# Swapping side chains on a nanobody against a YCII-related protein

Our target is the YCII-related domain-containing protein from *Nostoc sphaeroides*.

Here is its sequence: MSQLFAVVVATVREYYDYKNAHPEHDLNQLAWFREQYEKGTLLCCGPFFPHDGTGLWVIQAENLEAAQAIVNSSPRVRDGMLADSARVVKWEVHIGRDRFESVNR

And here is the nanobody we start from: QVQLQESGGGLVQAGGSLRLSCAASGSISSFKYMTWYRQAPGKQREWVATMDYDGDIGYASSVEGRFTLSRDNAKNTVYLQMNSLKPEDTAVYYCNLGDWPLDYWGQGTQVTVSS

Predicted structure:
């Protein structure tokens, strides 16, 4: 049974300099997002306004360990661009779960 | 590949005004976010203002009421009107346009505000 997880992310302070030096990083990250979305593991993602490097990814996985493995496979983690403050937390949606069902979007 | 060229920086007395321009080599109407950042020597890059895809505009508290973000889609240009400038506004100003997580940066334009 798939569960929902909120991935509250923040990039490290070096991120702007890193991406300028490594233009492929964000291309790889976008490709990863699209892959996870097509698999159904990523439901939505985006930055928080006003774009201070923080954001939310909503993923579904069998359990927390699986959710963490998905997050760890991202270029953000592989390239060391996610801050240690980033969190993967089980998100118990008591109201509105049906609006995340892919068939109804 | 979109290229961004900032212009309009320079030296100005405190209390003065400058208008920064960020000219894009392609259409800006396809970008979801249009942001200005600034960086003073020895400091981290600081968010200044963003226009999001809904057209909402946010400003850092240090510039709100003095700076105005706008765009001209026909000219593929984003503007930052800076009024009532202070010495602490001295920085290199960077234009950032994107469709998260992808974005493009200009090379920056220097703004120096003398007392």
């Amino acid at each position: 049974m798939s569960q929902l997880f909120a991935v509250v992310v923040a990039t490290v302070r070096e991120y702007y300099d890193y991406k300028n030096a490594h233009p492929e990083h964000d291309l790889n990250q976008l490709a990863w997002f699209r892959e996870q979305y097509e698999k159904g593991t990523l439901l939505c993602c985006g930055p928080f306004f006003p774009h201070d490097g923080t954001g939310l990814w909503v993923i579904q996985a069998e359990n927390l360990e699986a959710a963490q493995a998905i997050v760890n496979s991202s270029p953000r983690v592989r390239d060391g661009m996610l801050a240690d403050s980033a969190r993967v937390v089980k998100w118990e949606v008591h109201i509105g779960r049906d609006r995340f069902e892919s068939v109804n979007r | 590949q979109v290229q961004l060229q900032e212009s309009g920086g320079g030296l100005v007395q405190a209390g003065g005004s400058l208008r920064l321009s960020c000219a894009a080599s392609g259409s800006i109407s396809s970008f979801k976010y249009m942001t200005w950042y600034r960086q003073a020597p020895g400091k981290q890059r600081e968010w200044v203002a963003t226009m999001d895809y809904d057209g909402d505009i946010g400003y850092a508290s240090s510039v709100e009421g003095r700076f105005t973000l706008s765009r001209d889609n026909a000219k593929n240009t984003v503007y930052l009107q800076m009024n009532s400038l202070k010495p602490e506004d001295t920085a290199v100003y960077y234009c950032n346009l994107g469709d998260w997580p992808l974005d493009y940066w200009g090379q920056g334009t220097q703004v120096t505000v003398s007392s």

Every structure and outcome that follows is a computed prediction, with no affinity measurement behind it.

## 1. Leu102Met

If we made Leu102Met, binding to the target would probably be compromised. Counting straight along the nanobody chain, position 102 falls in CDR3, where leucine rests against the target's Asp26, Leu27 and Leu30. With methionine, the binder cannot be placed reliably. Both side chains are greasy, so perhaps the compact, branched one steadies the loop better. We keep leucine.

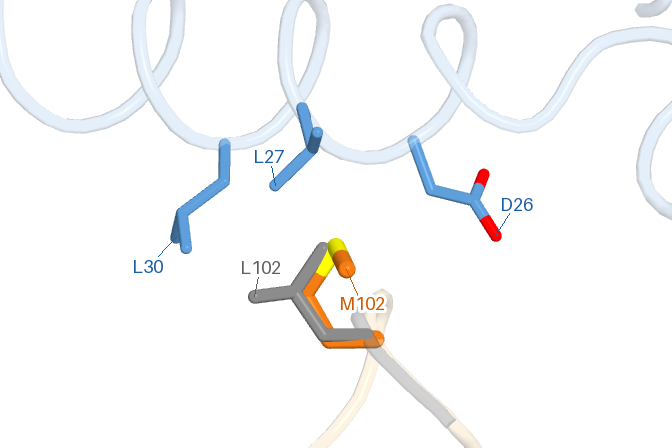
Leu102Met, with the old side chain in gray, the new one in orange, and the target's Asp26, Leu27 and Leu30 in blue. The close-ups each come from a single predicted structure, whose polar contacts are dashed; some don't hold up in repeat predictions, and the text doesn't count them.

## 2. Tyr33Ile

With Tyr33Ile, the predicted affinity falls. This CDR1 tyrosine lies against His51, in a loop of the target, while the isoleucine mutant finds no convincing way to dock. A flat ring is a natural partner for histidine, and a shorter, branched side chain may be unable to offer that surface.

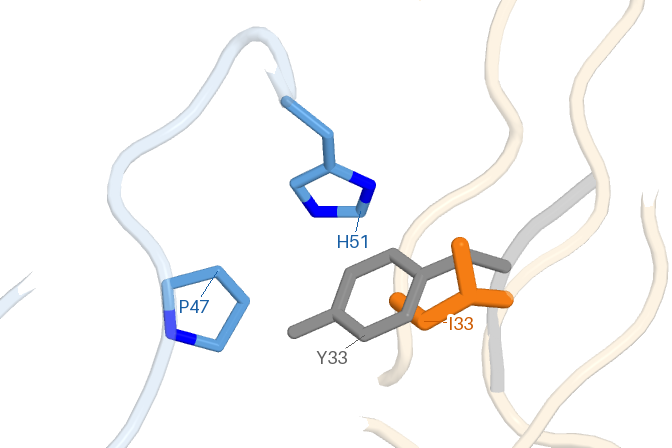
Tyr33Ile beside the target's Pro47 and His51.

## 3. Pro101His

According to the model, Pro101His probably lowers affinity. Pro101, in the binder's CDR3, nestles against Leu30 and Phe33 on a target helix. With histidine, the bound arrangement becomes uncertain. Proline offers a small nonpolar surface and also restrains the backbone, and this swap plausibly costs us both.

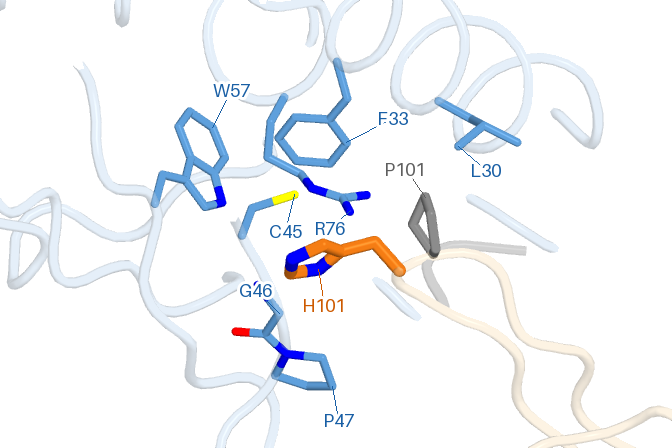
Pro101His among target residues including Leu30, Phe33 and Arg76.

## 4. Pro101Phe

For mutant Pro101Phe, predicted binding is diminished. Phenylalanine is hydrophobic, like the target's Leu30 and Phe33 that proline touches, yet no dependable complex emerges. So histidine's polarity is probably not the whole story, and size or backbone shape may matter too.

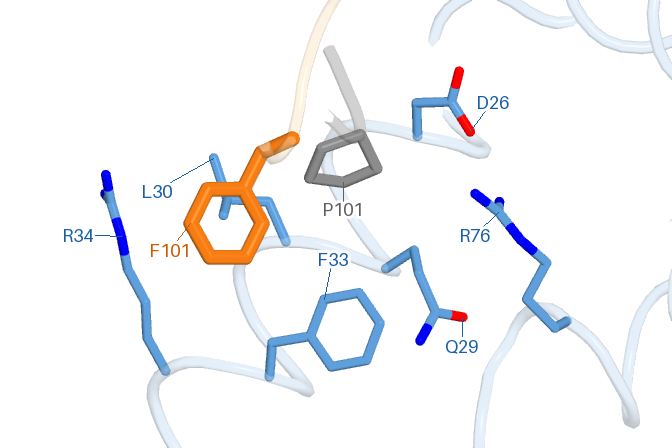
Pro101Phe laid onto the earlier design's pose, near target residues including Gln29, Leu30 and Phe33.

## 5. Leu102Gly

Were we to make Leu102Gly, binding would be expected to suffer. Glycine removes the side chain that meets the target's Asp26, Leu27 and Leu30, and the mutant's placement is left in doubt. It also loosens the backbone, so we may be losing packing and CDR3 order together.

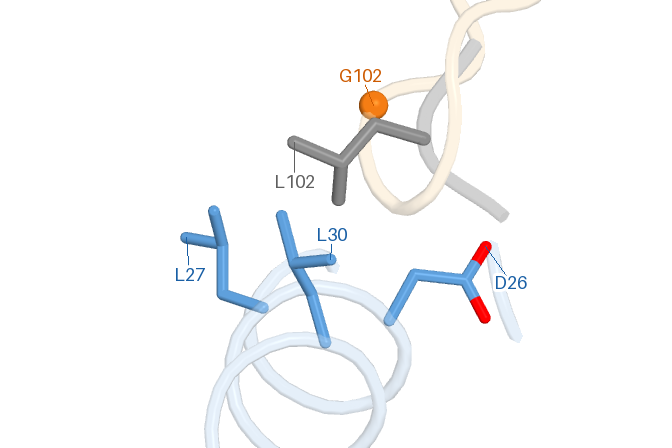
Leu102Gly superimposed on the earlier design's pose, with the target's Asp26, Leu27 and Leu30.

## 6. Pro101Tyr

With Pro101Tyr, the computed affinity drops. Proline's fit against the target's Leu30 and Phe33 gives way to a complex we cannot trust. Histidine, phenylalanine and tyrosine differ in polarity, but all are bulky and all release the backbone, which suggests a shared cause. Our working design is still the starting sequence.

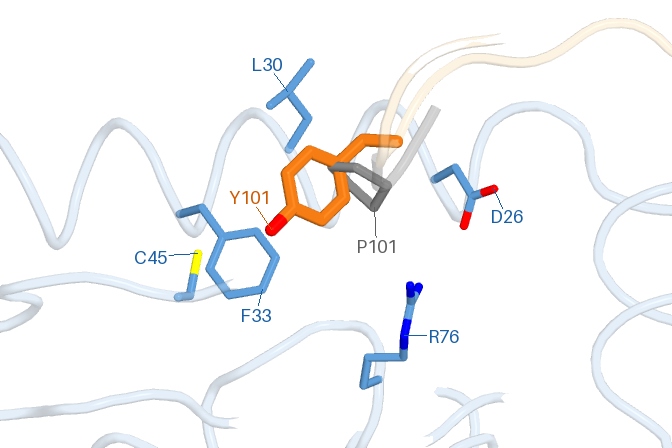
Pro101Tyr with the target's Asp26, Leu30, Phe33, Cys45 and Arg76.

## 7. Trp100Tyr

Per the model, Trp100Tyr probably boosts affinity. In CDR3, tryptophan lies across the target's helix residue Phe33 and strand residues Cys45, Gly46 and Pro47. Tyrosine keeps all of that and also reaches the target's Trp57, both touching it and hydrogen bonding to it. A slimmer ring with a polar tip seems to suit this largely nonpolar site.

The neighbors adjust too. Binder Tyr37 now leans on target His51, and binder Pro101 on target Gln29, while binder Asp52 leaves target Phe49. Binder Asp103 trades its salt bridge with target Lys19 for a backbone hydrogen bond, and escapes the like charge of target Asp26. This mutant becomes the working design.

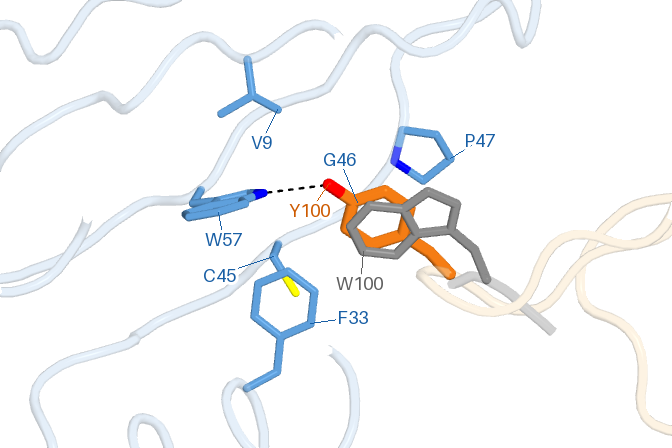
Trp100Tyr amid the target's Val9, Phe33, Cys45, Gly46, Pro47 and Trp57.

## 8. Tyr100His

In mutant Tyr100His, modelled binding is greatly diminished. We give up the tyrosine that spans the target's Phe33, Pro47 and Trp57, and get no credible docking in return. Histidine can hydrogen bond too, but it is shorter and more polar, so it may neither reach Trp57 nor suit the nonpolar surroundings.

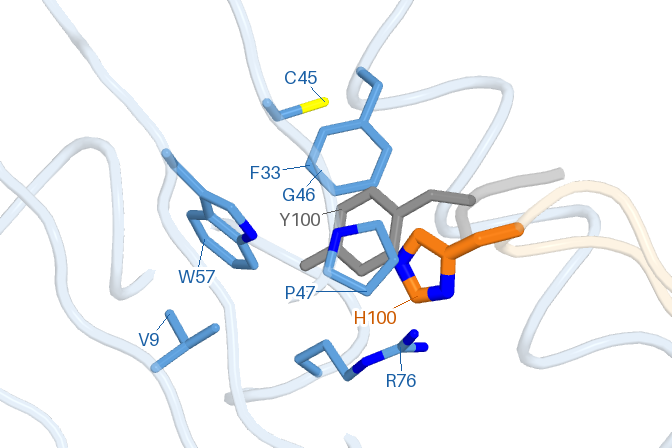
Tyr100His with target residues including Phe33, Pro47 and Trp57.

## 9. Tyr33Leu

If Tyr33Leu were made, predicted binding would be badly compromised. The working design has its CDR1 ring against the target's His51, whereas the leucine mutant has no well-defined position on the target. Taken with isoleucine, this suggests that hydrophobic bulk alone cannot stand in for tyrosine.

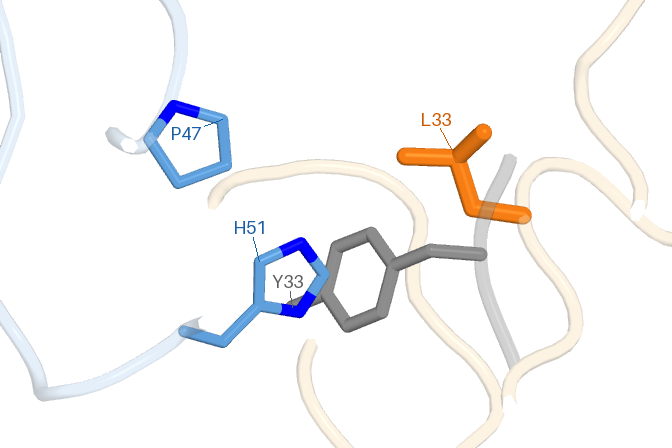
Tyr33Leu next to the target's Pro47 and His51.

## 10. Thr35Ser

With Thr35Ser, the predicted affinity rises. That may surprise you, because this CDR1 threonine hydrogen bonds to the target's His51, and serine only grazes it. Dropping a methyl group might leave more room around the histidine, but the contacts themselves do not explain the gain. We carry Ser35 forward alongside Tyr100.

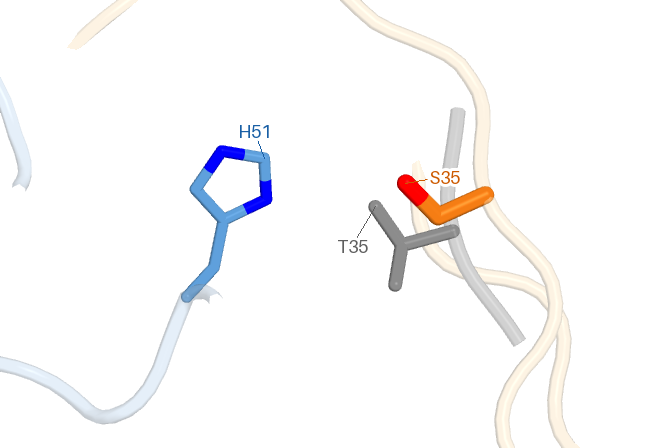
Thr35Ser beside the target's His51.

## 11. Pro101Phe

On this updated working design, the model says Pro101Phe probably lowers affinity a great deal. Proline now sits against the target's Gln29, Leu30 and Phe33, and phenylalanine again leaves the complex unresolved. The swaps at binder positions 35 and 100 have apparently made no room for a large ring here.

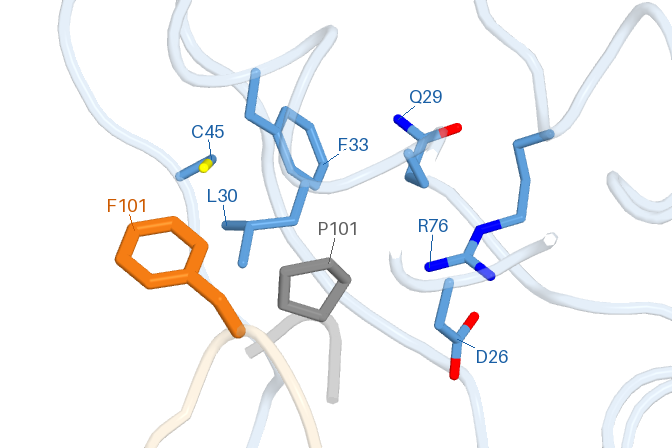
Pro101Phe near target residues including Gln29, Leu30 and Phe33.

## 12. Tyr33Phe

Mutant Tyr33Phe shows sharply diminished binding in the prediction. We remove only a hydroxyl, and the ring still lies against the target's His51. The changes appear elsewhere: binder Asp103 and Trp105 lose their hydrogen bonds to target Tyr16. Asp103 regains its salt bridge to target Lys19 but also approaches the negative charge of target Asp26, and binder Leu102 picks up target Leu27.

The hydroxyl may help set how the whole binder sits, although it shows no hydrogen bond of its own to the target. Tyrosine stays.

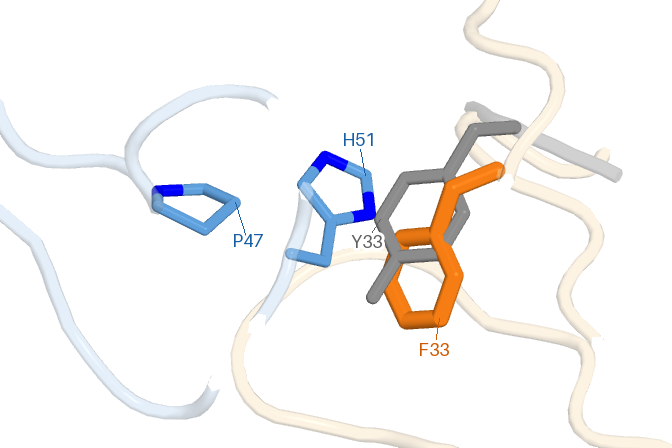
Tyr33Phe with the target's Pro47 and His51.

## 13. Asp103Tyr

If we made Asp103Tyr, we would expect binding to be severely compromised. This CDR3 aspartate hydrogen bonds to the target's Tyr16 and has a backbone hydrogen bond with its Lys19. With tyrosine, no reliable binding geometry appears. A small carboxylate is a good acceptor for a tyrosine hydroxyl, and a big neutral ring probably cannot reproduce that pairing.

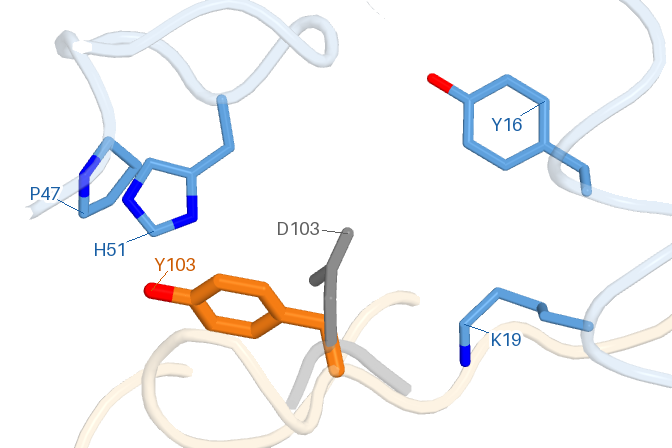
Asp103Tyr with the target's Tyr16, Lys19, Pro47 and His51.

## 14. Pro101Arg

With Pro101Arg, the computed affinity falls steeply. In place of proline's snug contact with the target's Gln29, Leu30 and Phe33, we have a long, charged side chain and an uncertain complex. Charge is a poor match for leucine and phenylalanine, but since the neutral rings also fare badly, losing proline's compact, rigid shape is the likelier common thread.

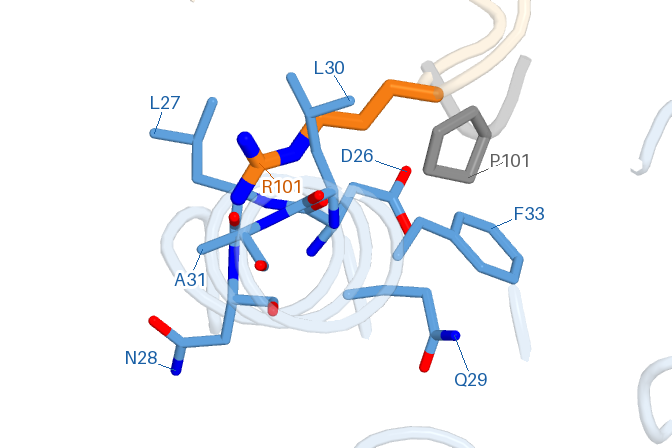
Pro101Arg laid onto the earlier design's pose, alongside target residues including Asp26, Gln29, Leu30 and Phe33.

## 15. Tyr104Met

Per the model, Tyr104Met probably lowers affinity. This CDR3 tyrosine merely brushes the target's Lys19, and methionine makes no lasting contact. Yet we see the same rearrangement as with Tyr33Phe. Binder Asp103 and Trp105 lose their hydrogen bonds to target Tyr16, Asp103 pairs with target Lys19 close to target Asp26, and binder Leu102 gains target Leu27. So Tyr104 may work indirectly, by holding its neighbors in place, and we keep it.

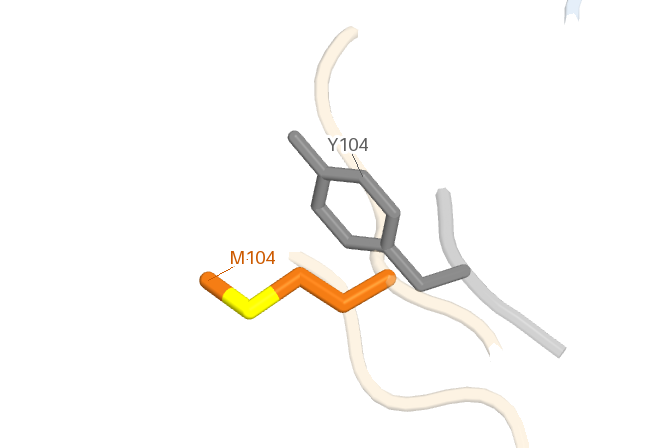
Tyr104Met, with no target residue close enough to be drawn.

## 16. Asp52Tyr

For mutant Asp52Tyr, predicted binding is enhanced. In the working design, this CDR2 aspartate has no persistent contact with the target, and tyrosine just skims the target's Phe49. An aromatic ring is plausibly a better neighbor for phenylalanine than a negative charge is, though so light a touch explains little. Tyr52 joins Ser35 and Tyr100 in the working design.

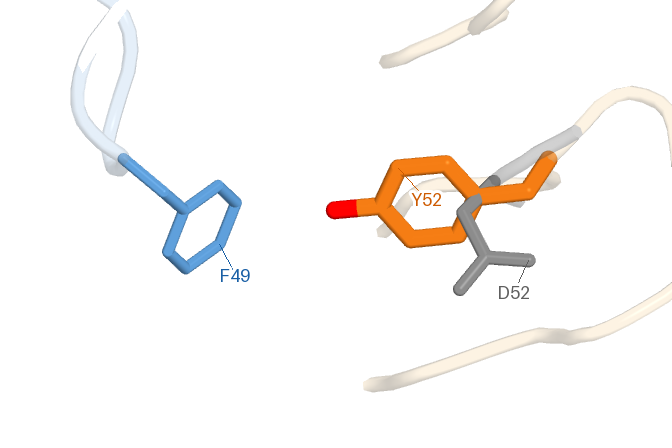
Asp52Tyr beside the target's Phe49.

## 17. Leu102Met

If Leu102Met were made now, modelled binding would be compromised. Here leucine rests only on the target's Asp26. Methionine reaches Leu27 and Leu30 as well, and the binder's framework Trp47 gains contact with target Pro50. Notice that the mutant touches more and still fares worse, so the contacts do not account for the result. The cost of ordering a flexible methionine is one possibility. Leucine stays.

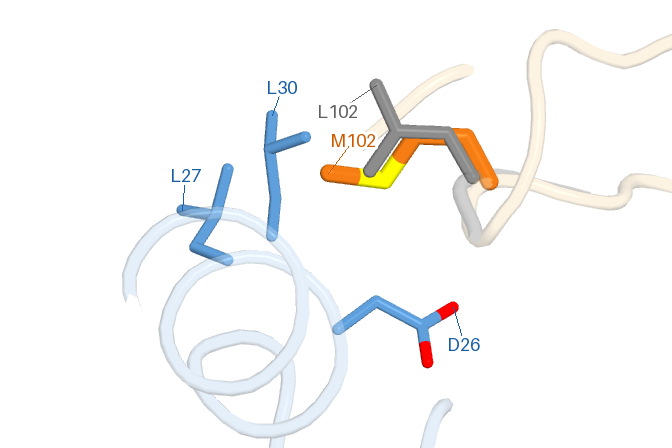
Leu102Met against the target's Asp26, Leu27 and Leu30.

## 18. Tyr100Leu

With Tyr100Leu, the predicted affinity plunges. Tyrosine covers the target's Phe33, Cys45, Gly46 and Pro47 and hydrogen bonds to its Trp57, while the leucine mutant cannot be docked with any assurance. Leucine is nonpolar but has no ring, and histidine is a ring with less reach. Together with tryptophan, they suggest this site favors tyrosine's particular mix of flatness, length and polar tip.

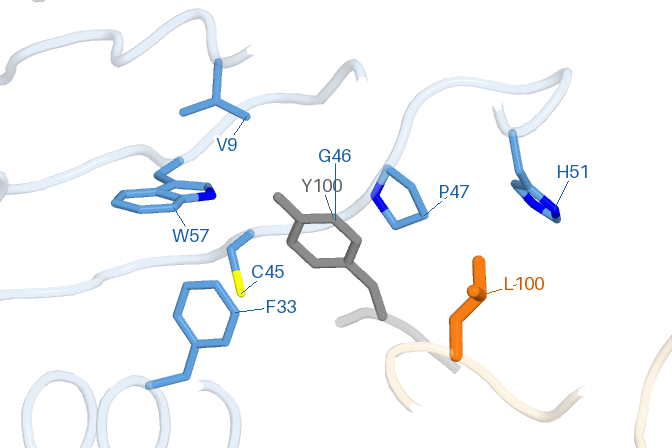
Tyr100Leu among target residues including Phe33, Cys45, Pro47 and Trp57.

## The resulting design

Our best design overall is Thr35Ser/Asp52Tyr/Trp100Tyr. It is predicted to bind far better than the starting nanobody, and its interface is modelled with confidence.

Here is its sequence: QVQLQESGGGLVQAGGSLRLSCAASGSISSFKYMSWYRQAPGKQREWVATMYYDGDIGYASSVEGRFTLSRDNAKNTVYLQMNSLKPEDTAVYYCNLGDYPLDYWGQGTQVTVSS

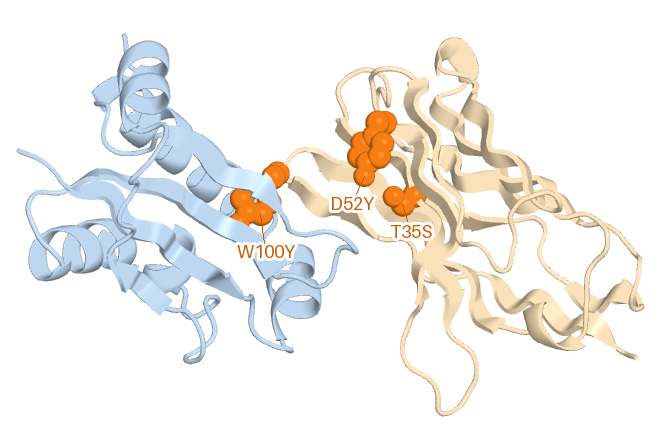
The whole final complex, with the target in pale blue, the binder in pale orange, and the Thr35Ser/Asp52Tyr/Trp100Tyr side chains as orange spheres.

## What does this target want from a binder?

The predictions put CDR3 at the center. They favor tyrosine at binder position 100, lying across the target's Phe33 and Cys45 to Pro47 and hydrogen bonding to its Trp57. Next door, against the target's helix, they favor compact proline at 101 and branched leucine at 102.

They also favor binder Asp103 and framework Trp105 hydrogen bonding to target Tyr16, perhaps supported by binder Tyr104. The alternative, a salt bridge to target Lys19 that brings Asp103 near target Asp26, accompanies weaker predicted binding.

Around the target's loop from Phe49 to His51, the preference is for tyrosine at binder position 33, hydroxyl included, a small serine at 35, and tyrosine over aspartate at 52. The binder's Tyr37, Trp47 and Asn96 also hold this loop, though no swap tests them.

As for what to avoid, the predictions argue against bulky replacements for the binder's Pro101 or Asp103, histidine or leucine at 100, glycine or methionine at 102, and purely hydrophobic side chains at 33. And they caution us against judging a swap by contact alone, since a side chain can touch more of this target and still lower the predicted affinity.